# Mutating a minibinder against a plant deaminase-domain protein

The target was a CMP/dCMP-type deaminase domain-containing protein from land plants (Embryophyta).

Target sequence: MMSGENTIIDNENISSGPDPDHATVKFVASNDKDLKYLTQAVEEAYIGVECGDGGPFGAVIVRNNEIVVSCHNMVYKYKDPTAHAEIVAIREACKKLKEIKLSECEIYASCEPCPMCCGAIHLSRLKRLVYGAKAEAAVAIGFNSCIVNGVKGIELFNKSNLEIVKLDASIAEQVFHNTKEKLSL

Starting minibinder sequence: SNQPILPVVLRTLRRLKEAVEKGSVDRDDAKDLHYKLKNIFERVIKDPNVDQVDVARTRQAVAEVKQALQ

Predicted structure:
């Protein structure tokens, strides 16, 4: 039986698991480059909303401290409900690198990936995920697919070796407040 | 207000210019992004309340990317 062990870097408790075979999602510490790349993903979110491409979500994929791609949600532009920032970024990175596995790469998402995007992150073999805004913040302004029937996509990484960092939510959550007027048009 | 968007556009243009000069971006992708950022800029500056220092800096950055793409 679990004894209340904490696995969260920035919160006291993410641990779950009443019974022993249920692992918890473990978060690792941020590093000094994470804010830079997360900030770029947040800036992509602003650009995407401003030009009418999609919702306020950005993603950046990095390899060896160099940006491979910098993308944002393209749902409106592509008329494709699956064209989330993470999906677009994974597709573009694989195309640019001519690979189907991104195991040397890290992804920076302005907001916690939804269940679909977490599946894509898993399939692509990305080694590290950094995200800023929590899914609840996106749901609060109408992006309900970020949590599906109470299930967060991040829980897919139970017992995964994927490194996960939650970083500075304030700059990432501010994008929702700062773009809200544009989204209601 | 659109003031938060001009600093974002400016920083994005500066990163784009650097990527073009280093040859680290596909040139057609760079042209598409430059066009998108220029259109955002032109729309935003129709608001006379926008910070005019940001306007001047962003106008210069738009031109610099255009020159780098030639």

All structures, and every verdict on whether a mutation helped, hurt or left binding unchanged, were computed rather than measured.

1. R43Y in the binder brought a large predicted loss against the starting design, which remained the parent sequence. R43, on the binder's second helix, had formed a salt bridge with target E50 and a hydrogen bond to that residue's backbone. Tyrosine replaces a flexible, positive side chain with a neutral ring, which probably suits this acidic site poorly. The variant could not be placed reliably on the target.

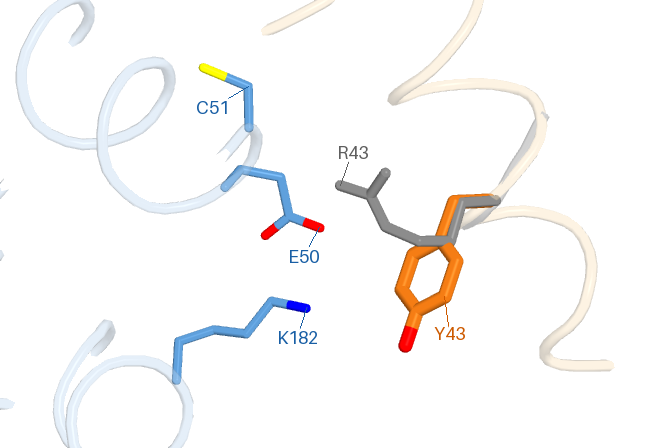
R43Y overlaid on the parent pose near target E50, C51 and K182, with the old side chain in gray, the new one in orange and target residues in blue. The close-ups each come from a single predicted structure, whose polar contacts are dashed; the discussion ignores those that don't recur across predictions.

2. With R11H, the design was predicted to bind far worse. In the parent sequence, R11 reached from the first helix to make a salt bridge with target E43. Histidine's rigid, mostly uncharged ring may have been unable to offer that glutamate a useful substitute contact, though the modelled complex was too uncertain to show this.

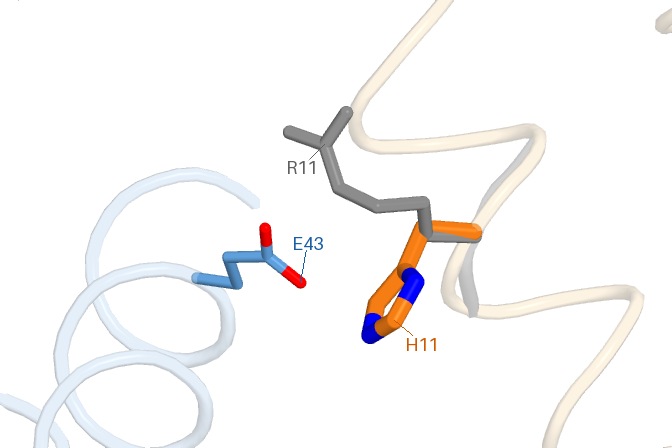
R11H overlaid on the parent pose beside target E43.

3. The double mutation L37Q/I40V underperformed badly in silico and gave no dependable binding geometry. Both positions lie on the second helix, where L37 had rested against target I47, and I40 against target I47, E50 and C51. Glutamine brings a polar amide to this largely hydrophobic patch, while valine is a carbon short of isoleucine. Either could have loosened the packing.

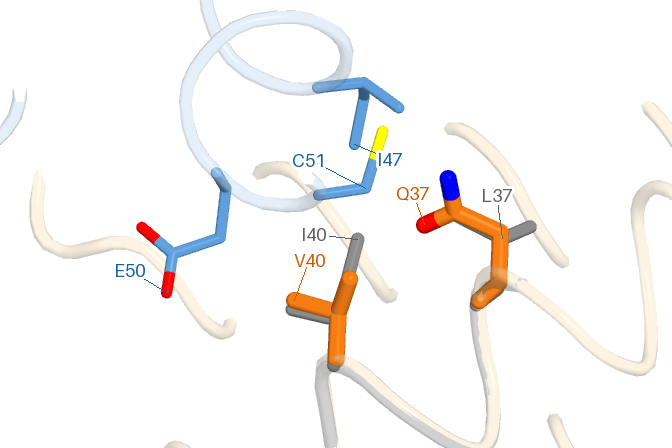
L37Q/I40V overlaid on the parent pose with target I47, E50 and C51.

4. V8A/S24T weakened the modelled interaction. On the first helix, V8 had touched target E43, Y46 and I47, whereas alanine reached only E43, and binder I5 picked up a contact with I47. In the binder's loop, S24 had made a backbone hydrogen bond with target K96, which threonine merely grazed. Both positions gave something up, so the loss could not be assigned to one.

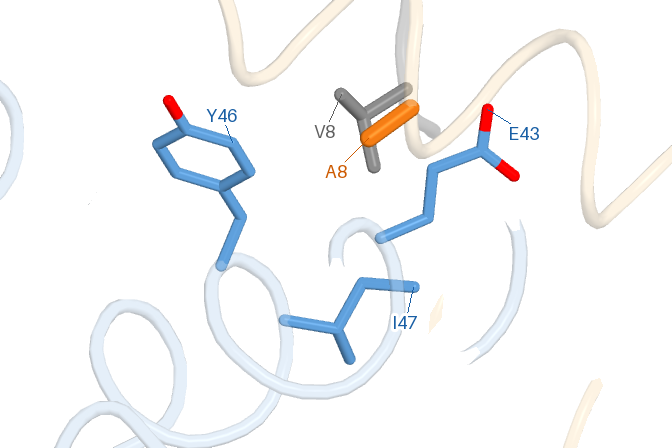
V8A with target E43, Y46 and I47.

5. V8H produced a steep predicted loss. Valine had offered a compact, nonpolar surface to target E43, Y46 and I47. Histidine is larger and more polar, and plausibly did not fit the same space, but no trustworthy arrangement of the two proteins emerged.

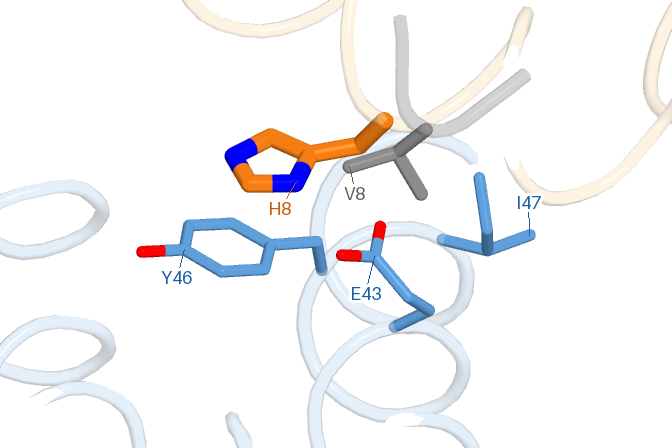
V8H among target E43, Y46 and I47.

6. The R43K design underperformed the parent sequence in silico. Lysine kept both the salt bridge to target E50 and the hydrogen bond to its backbone, and binder Q3 gained a contact with target N178, so the contacts did not explain the decline. The penalty was smaller than with tyrosine, suggesting that positive charge helped here and that arginine's broad guanidinium group added something more.

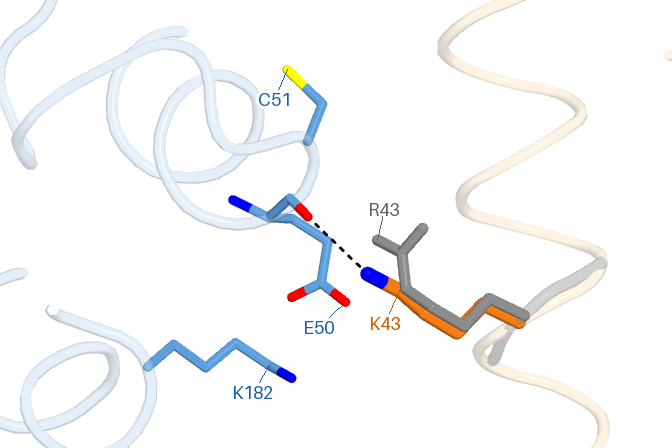
R43K near target E50, C51 and K182.

7. V8T/E18A was predicted to bind much worse, and its position on the target was unresolved. Threonine resembles valine in shape but would put a hydroxyl where V8 had met target E43, Y46 and I47, possibly at a cost in shedding water. E18, also on the first helix, had no consistent target contact, although its removal could have affected the binder itself.

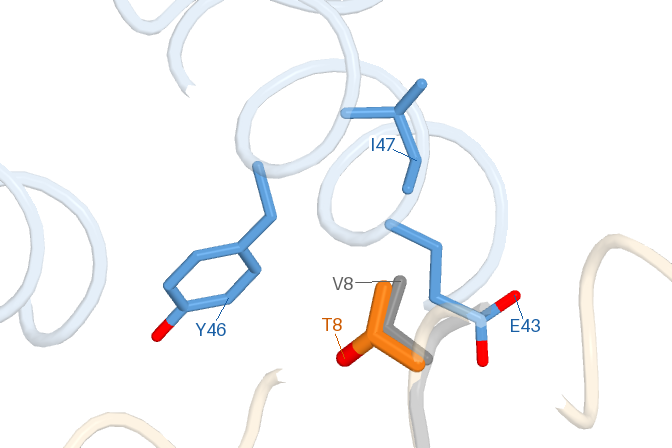
V8T with target E43, Y46 and I47.

8. After K36V, the modelled interaction became far weaker. K36 on the binder's second helix had lain against target C51 and formed a salt bridge with target D53. Valine has neither lysine's reach nor its charge, and is less at home in a helix. Any of these may have mattered, as there was no reliable complex to inspect.

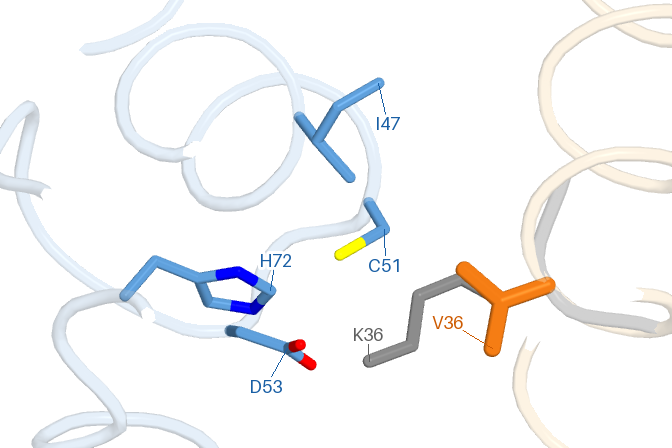
K36V overlaid on the parent pose near target I47, C51, D53 and H72.

9. V8A/R11N delivered a large predicted gain and became the new parent sequence. Asparagine replaced the salt bridge from binder R11 to target E43 with a hydrogen bond and close packing against the same glutamate. As in design 4, A8 kept only E43 of valine's partners, and binder I5 gained target I47. Two smaller side chains may have let the first helix settle more comfortably around E43. The contrast with V8A/S24T hinted at a role for asparagine, but neither mutation was tested alone, so the credit belonged to the pair.

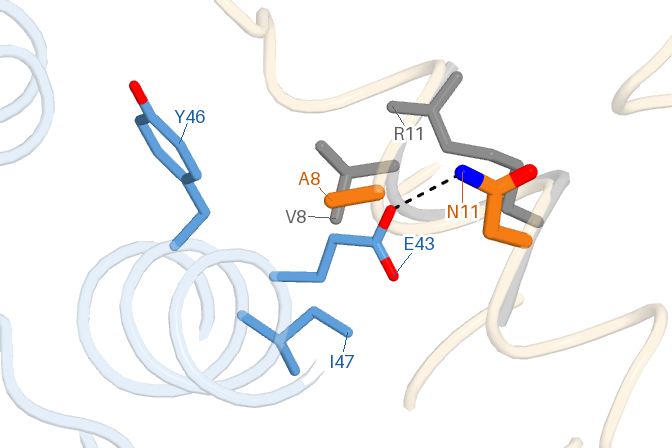
V8A/R11N beside target E43, Y46 and I47.

10. Adding N39K left predicted binding essentially unchanged, and the mutation was not kept. Neither asparagine nor lysine made a lasting target contact from this second-helix position. Extra positive charge apparently offered little without an acidic partner in reach.

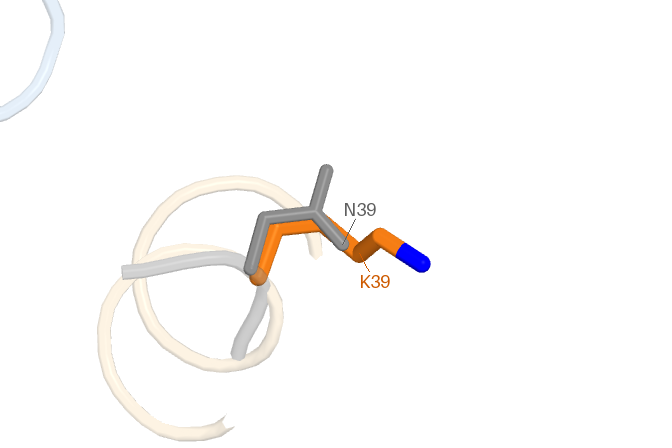
N39K, with no target residue close enough to be drawn.

11. L33R outperformed the parent sequence in silico and was carried forward. Leucine at this second-helix site had not consistently engaged the target, whereas arginine formed a salt bridge with target E44. Elsewhere, binder S24 gained a backbone hydrogen bond with target K96, and binder K36 lost its packing against target C51. The new charge pair was the likeliest source of the gain, with a long, positive side chain reaching an acid that leucine could not use.

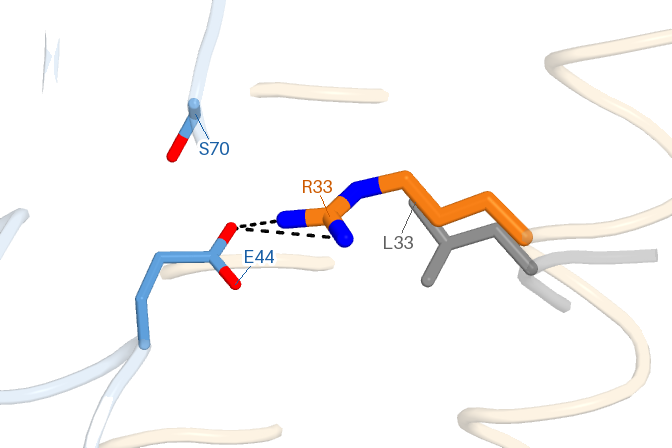
L33R near target E44 and S70.

12. K22R/R33P caused a heavy predicted loss, leaving no credible model of the complex. Proline removed the side chain that had paired with target E44, and, lacking a backbone amide hydrogen, may also have distorted the second helix. K22 on the first helix had no stable target partner. That made R33P the more plausible cause, although the two were not separated.

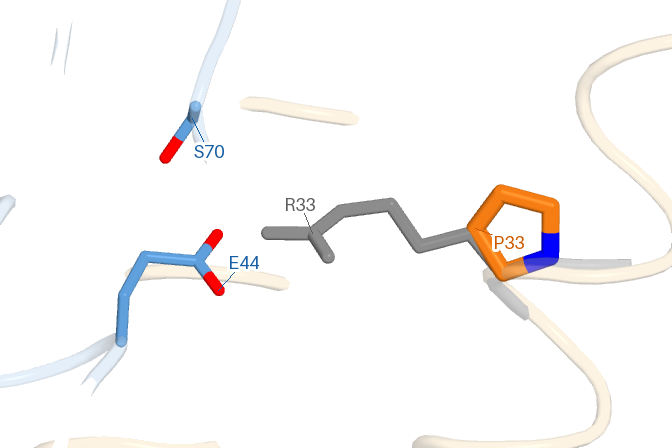
R33P overlaid on the parent pose near target E44 and S70.

13. The P4I/R33L design fell far behind the parent sequence in silico. P4, at the start of the first helix, had touched target Y46 and N178, and isoleucine retained only Y46. Restoring leucine at binder position 33 removed the salt bridge to target E44. Nearby packing also rearranged: target I47 lost binder I5 and T12 but gained I40, which left target C51. Binder S1 gained a hydrogen bond to the target N178 backbone, while binder R43 came close to the similarly charged target K182. Design 11 suggested that losing R33 explained at least part of the decline.

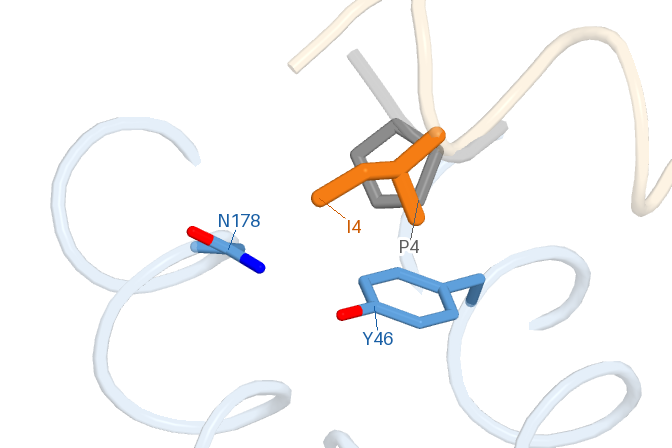
P4I beside target Y46 and N178.

14. P4W/N11Y made the modelled interaction much weaker. Tryptophan kept proline's partners, target Y46 and N178, added E50 and T179, and hydrogen-bonded to the N178 backbone. Tyrosine exchanged asparagine's hydrogen bond to target E43 for one to the backbone of target K36, and lay along T39, Q40 and E43. The binder shifted, with its A8 now meeting target Y46 and its T12 bonding to target Q40. However, binder I5 lost target Y46, binder R15 lost its salt bridge to target E43, and binder S24 lost target K96. The bulky rings seemed to win their contacts by displacing more useful ones.

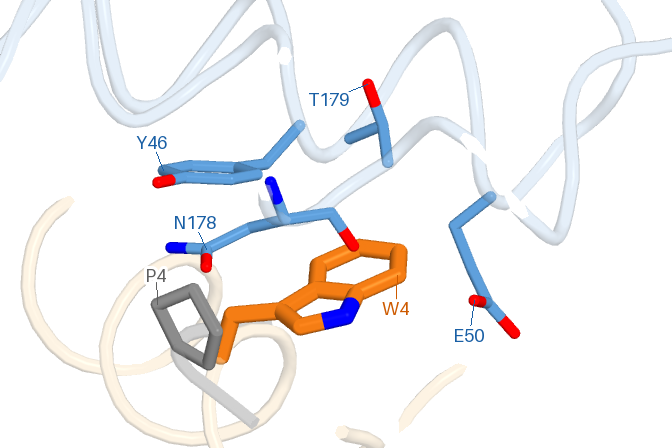
P4W with target Y46, E50, N178 and T179.

15. A large predicted loss followed T12H/K22Y, both on the first helix. T12 had rested on target I47. Histidine kept that contact and added packing and a hydrogen bond with target E44, while binder position 22 still had no regular partner. The binder moved, so that its R15 bonded to the target S70 backbone and its D29 paired with target K77. Binder I5 left target Y46, I47 and E50 for E43. Making room for histidine may have pulled the helix off that patch, though a contribution from K22Y could not be excluded.

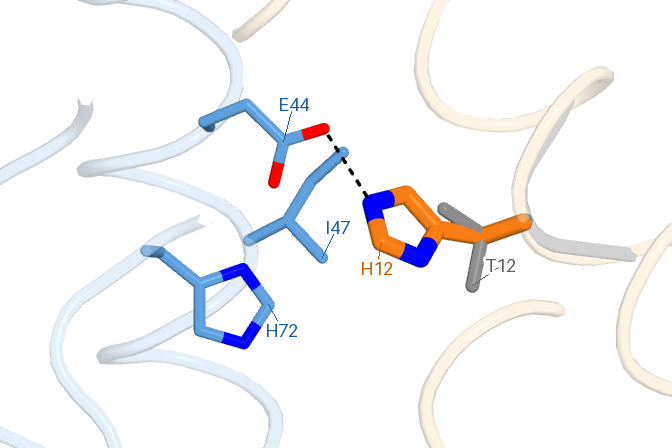
T12H near target E44, I47 and H72, with the parent binder overlaid on the variant's pose.

16. I40W was predicted to bind far worse than the parent sequence, in which I40 sat against target E50 and C51. The variant had no well-defined placement on the target. Tryptophan is also hydrophobic, but its double ring was probably too large for the gap between the second helix and the target.

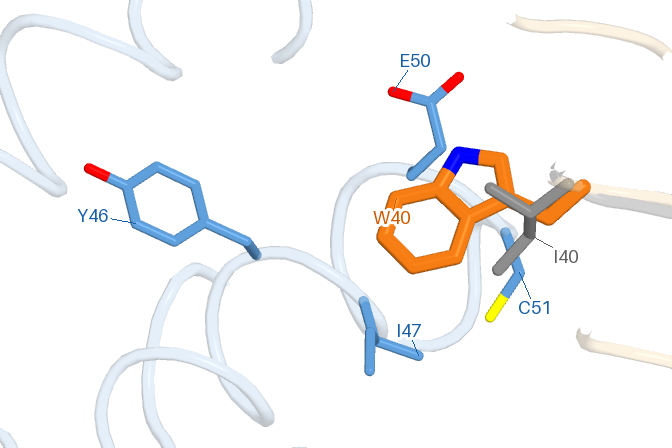
I40W overlaid on the parent pose with target Y46, I47, E50 and C51.

17. I5V strengthened the modelled interaction and joined the parent sequence. Isoleucine, early in the first helix, had contacted target Y46, I47 and E50, while valine touched only E50. The binder's N-terminus gained two hydrogen bonds, one from the S1 backbone to the target N178 backbone and one from N2 to target K182. Trimming the side chain may have let the terminus lie closer to the target, more than repaying the lost packing.

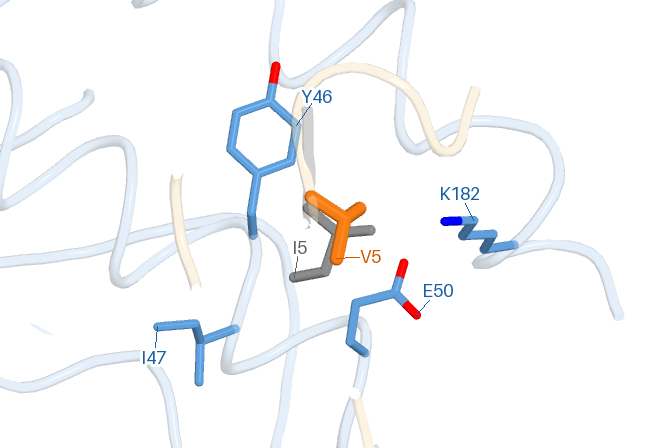
I5V near target Y46, I47, E50 and K182.

18. A8R underperformed by a wide margin in silico, with no convincing bound arrangement. Binder A8 had tucked against target E43, so arginine might seem a natural partner for that acid. There was probably too little room for it, an interpretation consistent with the earlier result for histidine at this position.

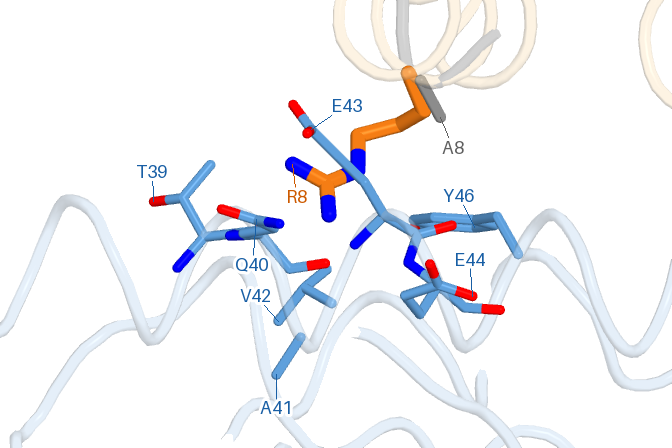
A8R overlaid on the parent pose, with target residues including Q40, E43, E44 and Y46.

The best sequence overall was design 17, which carried I5V/V8A/R11N/L33R and was predicted to bind far better than the starting design.

Final sequence: SNQPVLPAVLNTLRRLKEAVEKGSVDRDDAKDRHYKLKNIFERVIKDPNVDQVDVARTRQAVAEVKQALQ

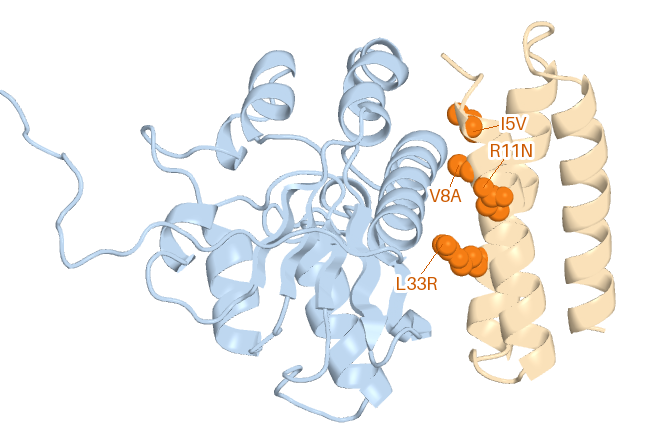
The final complex, with the target in pale blue, the binder in pale orange and side chains that differ from the start as orange spheres.

For this target, the predictions favored a binder that met the acidic residues E43, E44 and E50 with well-placed polar partners. Binder R15, R33 and R43 supplied the respective salt bridges, and at binder position 43 arginine did better than either lysine or tyrosine. Target E43 also took a hydrogen bond from the neutral N11, which was favored together with a small alanine at binder position 8.

Around target Y46, I47, E50 and C51, the models favored modest, mostly nonpolar side chains: P4, V5 and T12 on the binder's first helix, and L37 and I40 on its second. With valine at position 5, the binder's N-terminus also bonded to target N178 and K182.

The predictions argued against bulky residues at binder positions 8 and 40, histidine at 11 and valine at 36. Larger residues at 4 and 12, tyrosine at 11, proline at 33 and glutamine at 37 also fared poorly, though each was seen only alongside another mutation. New contacts were not enough for a predicted gain when they came with a shift of the binder away from its existing partners.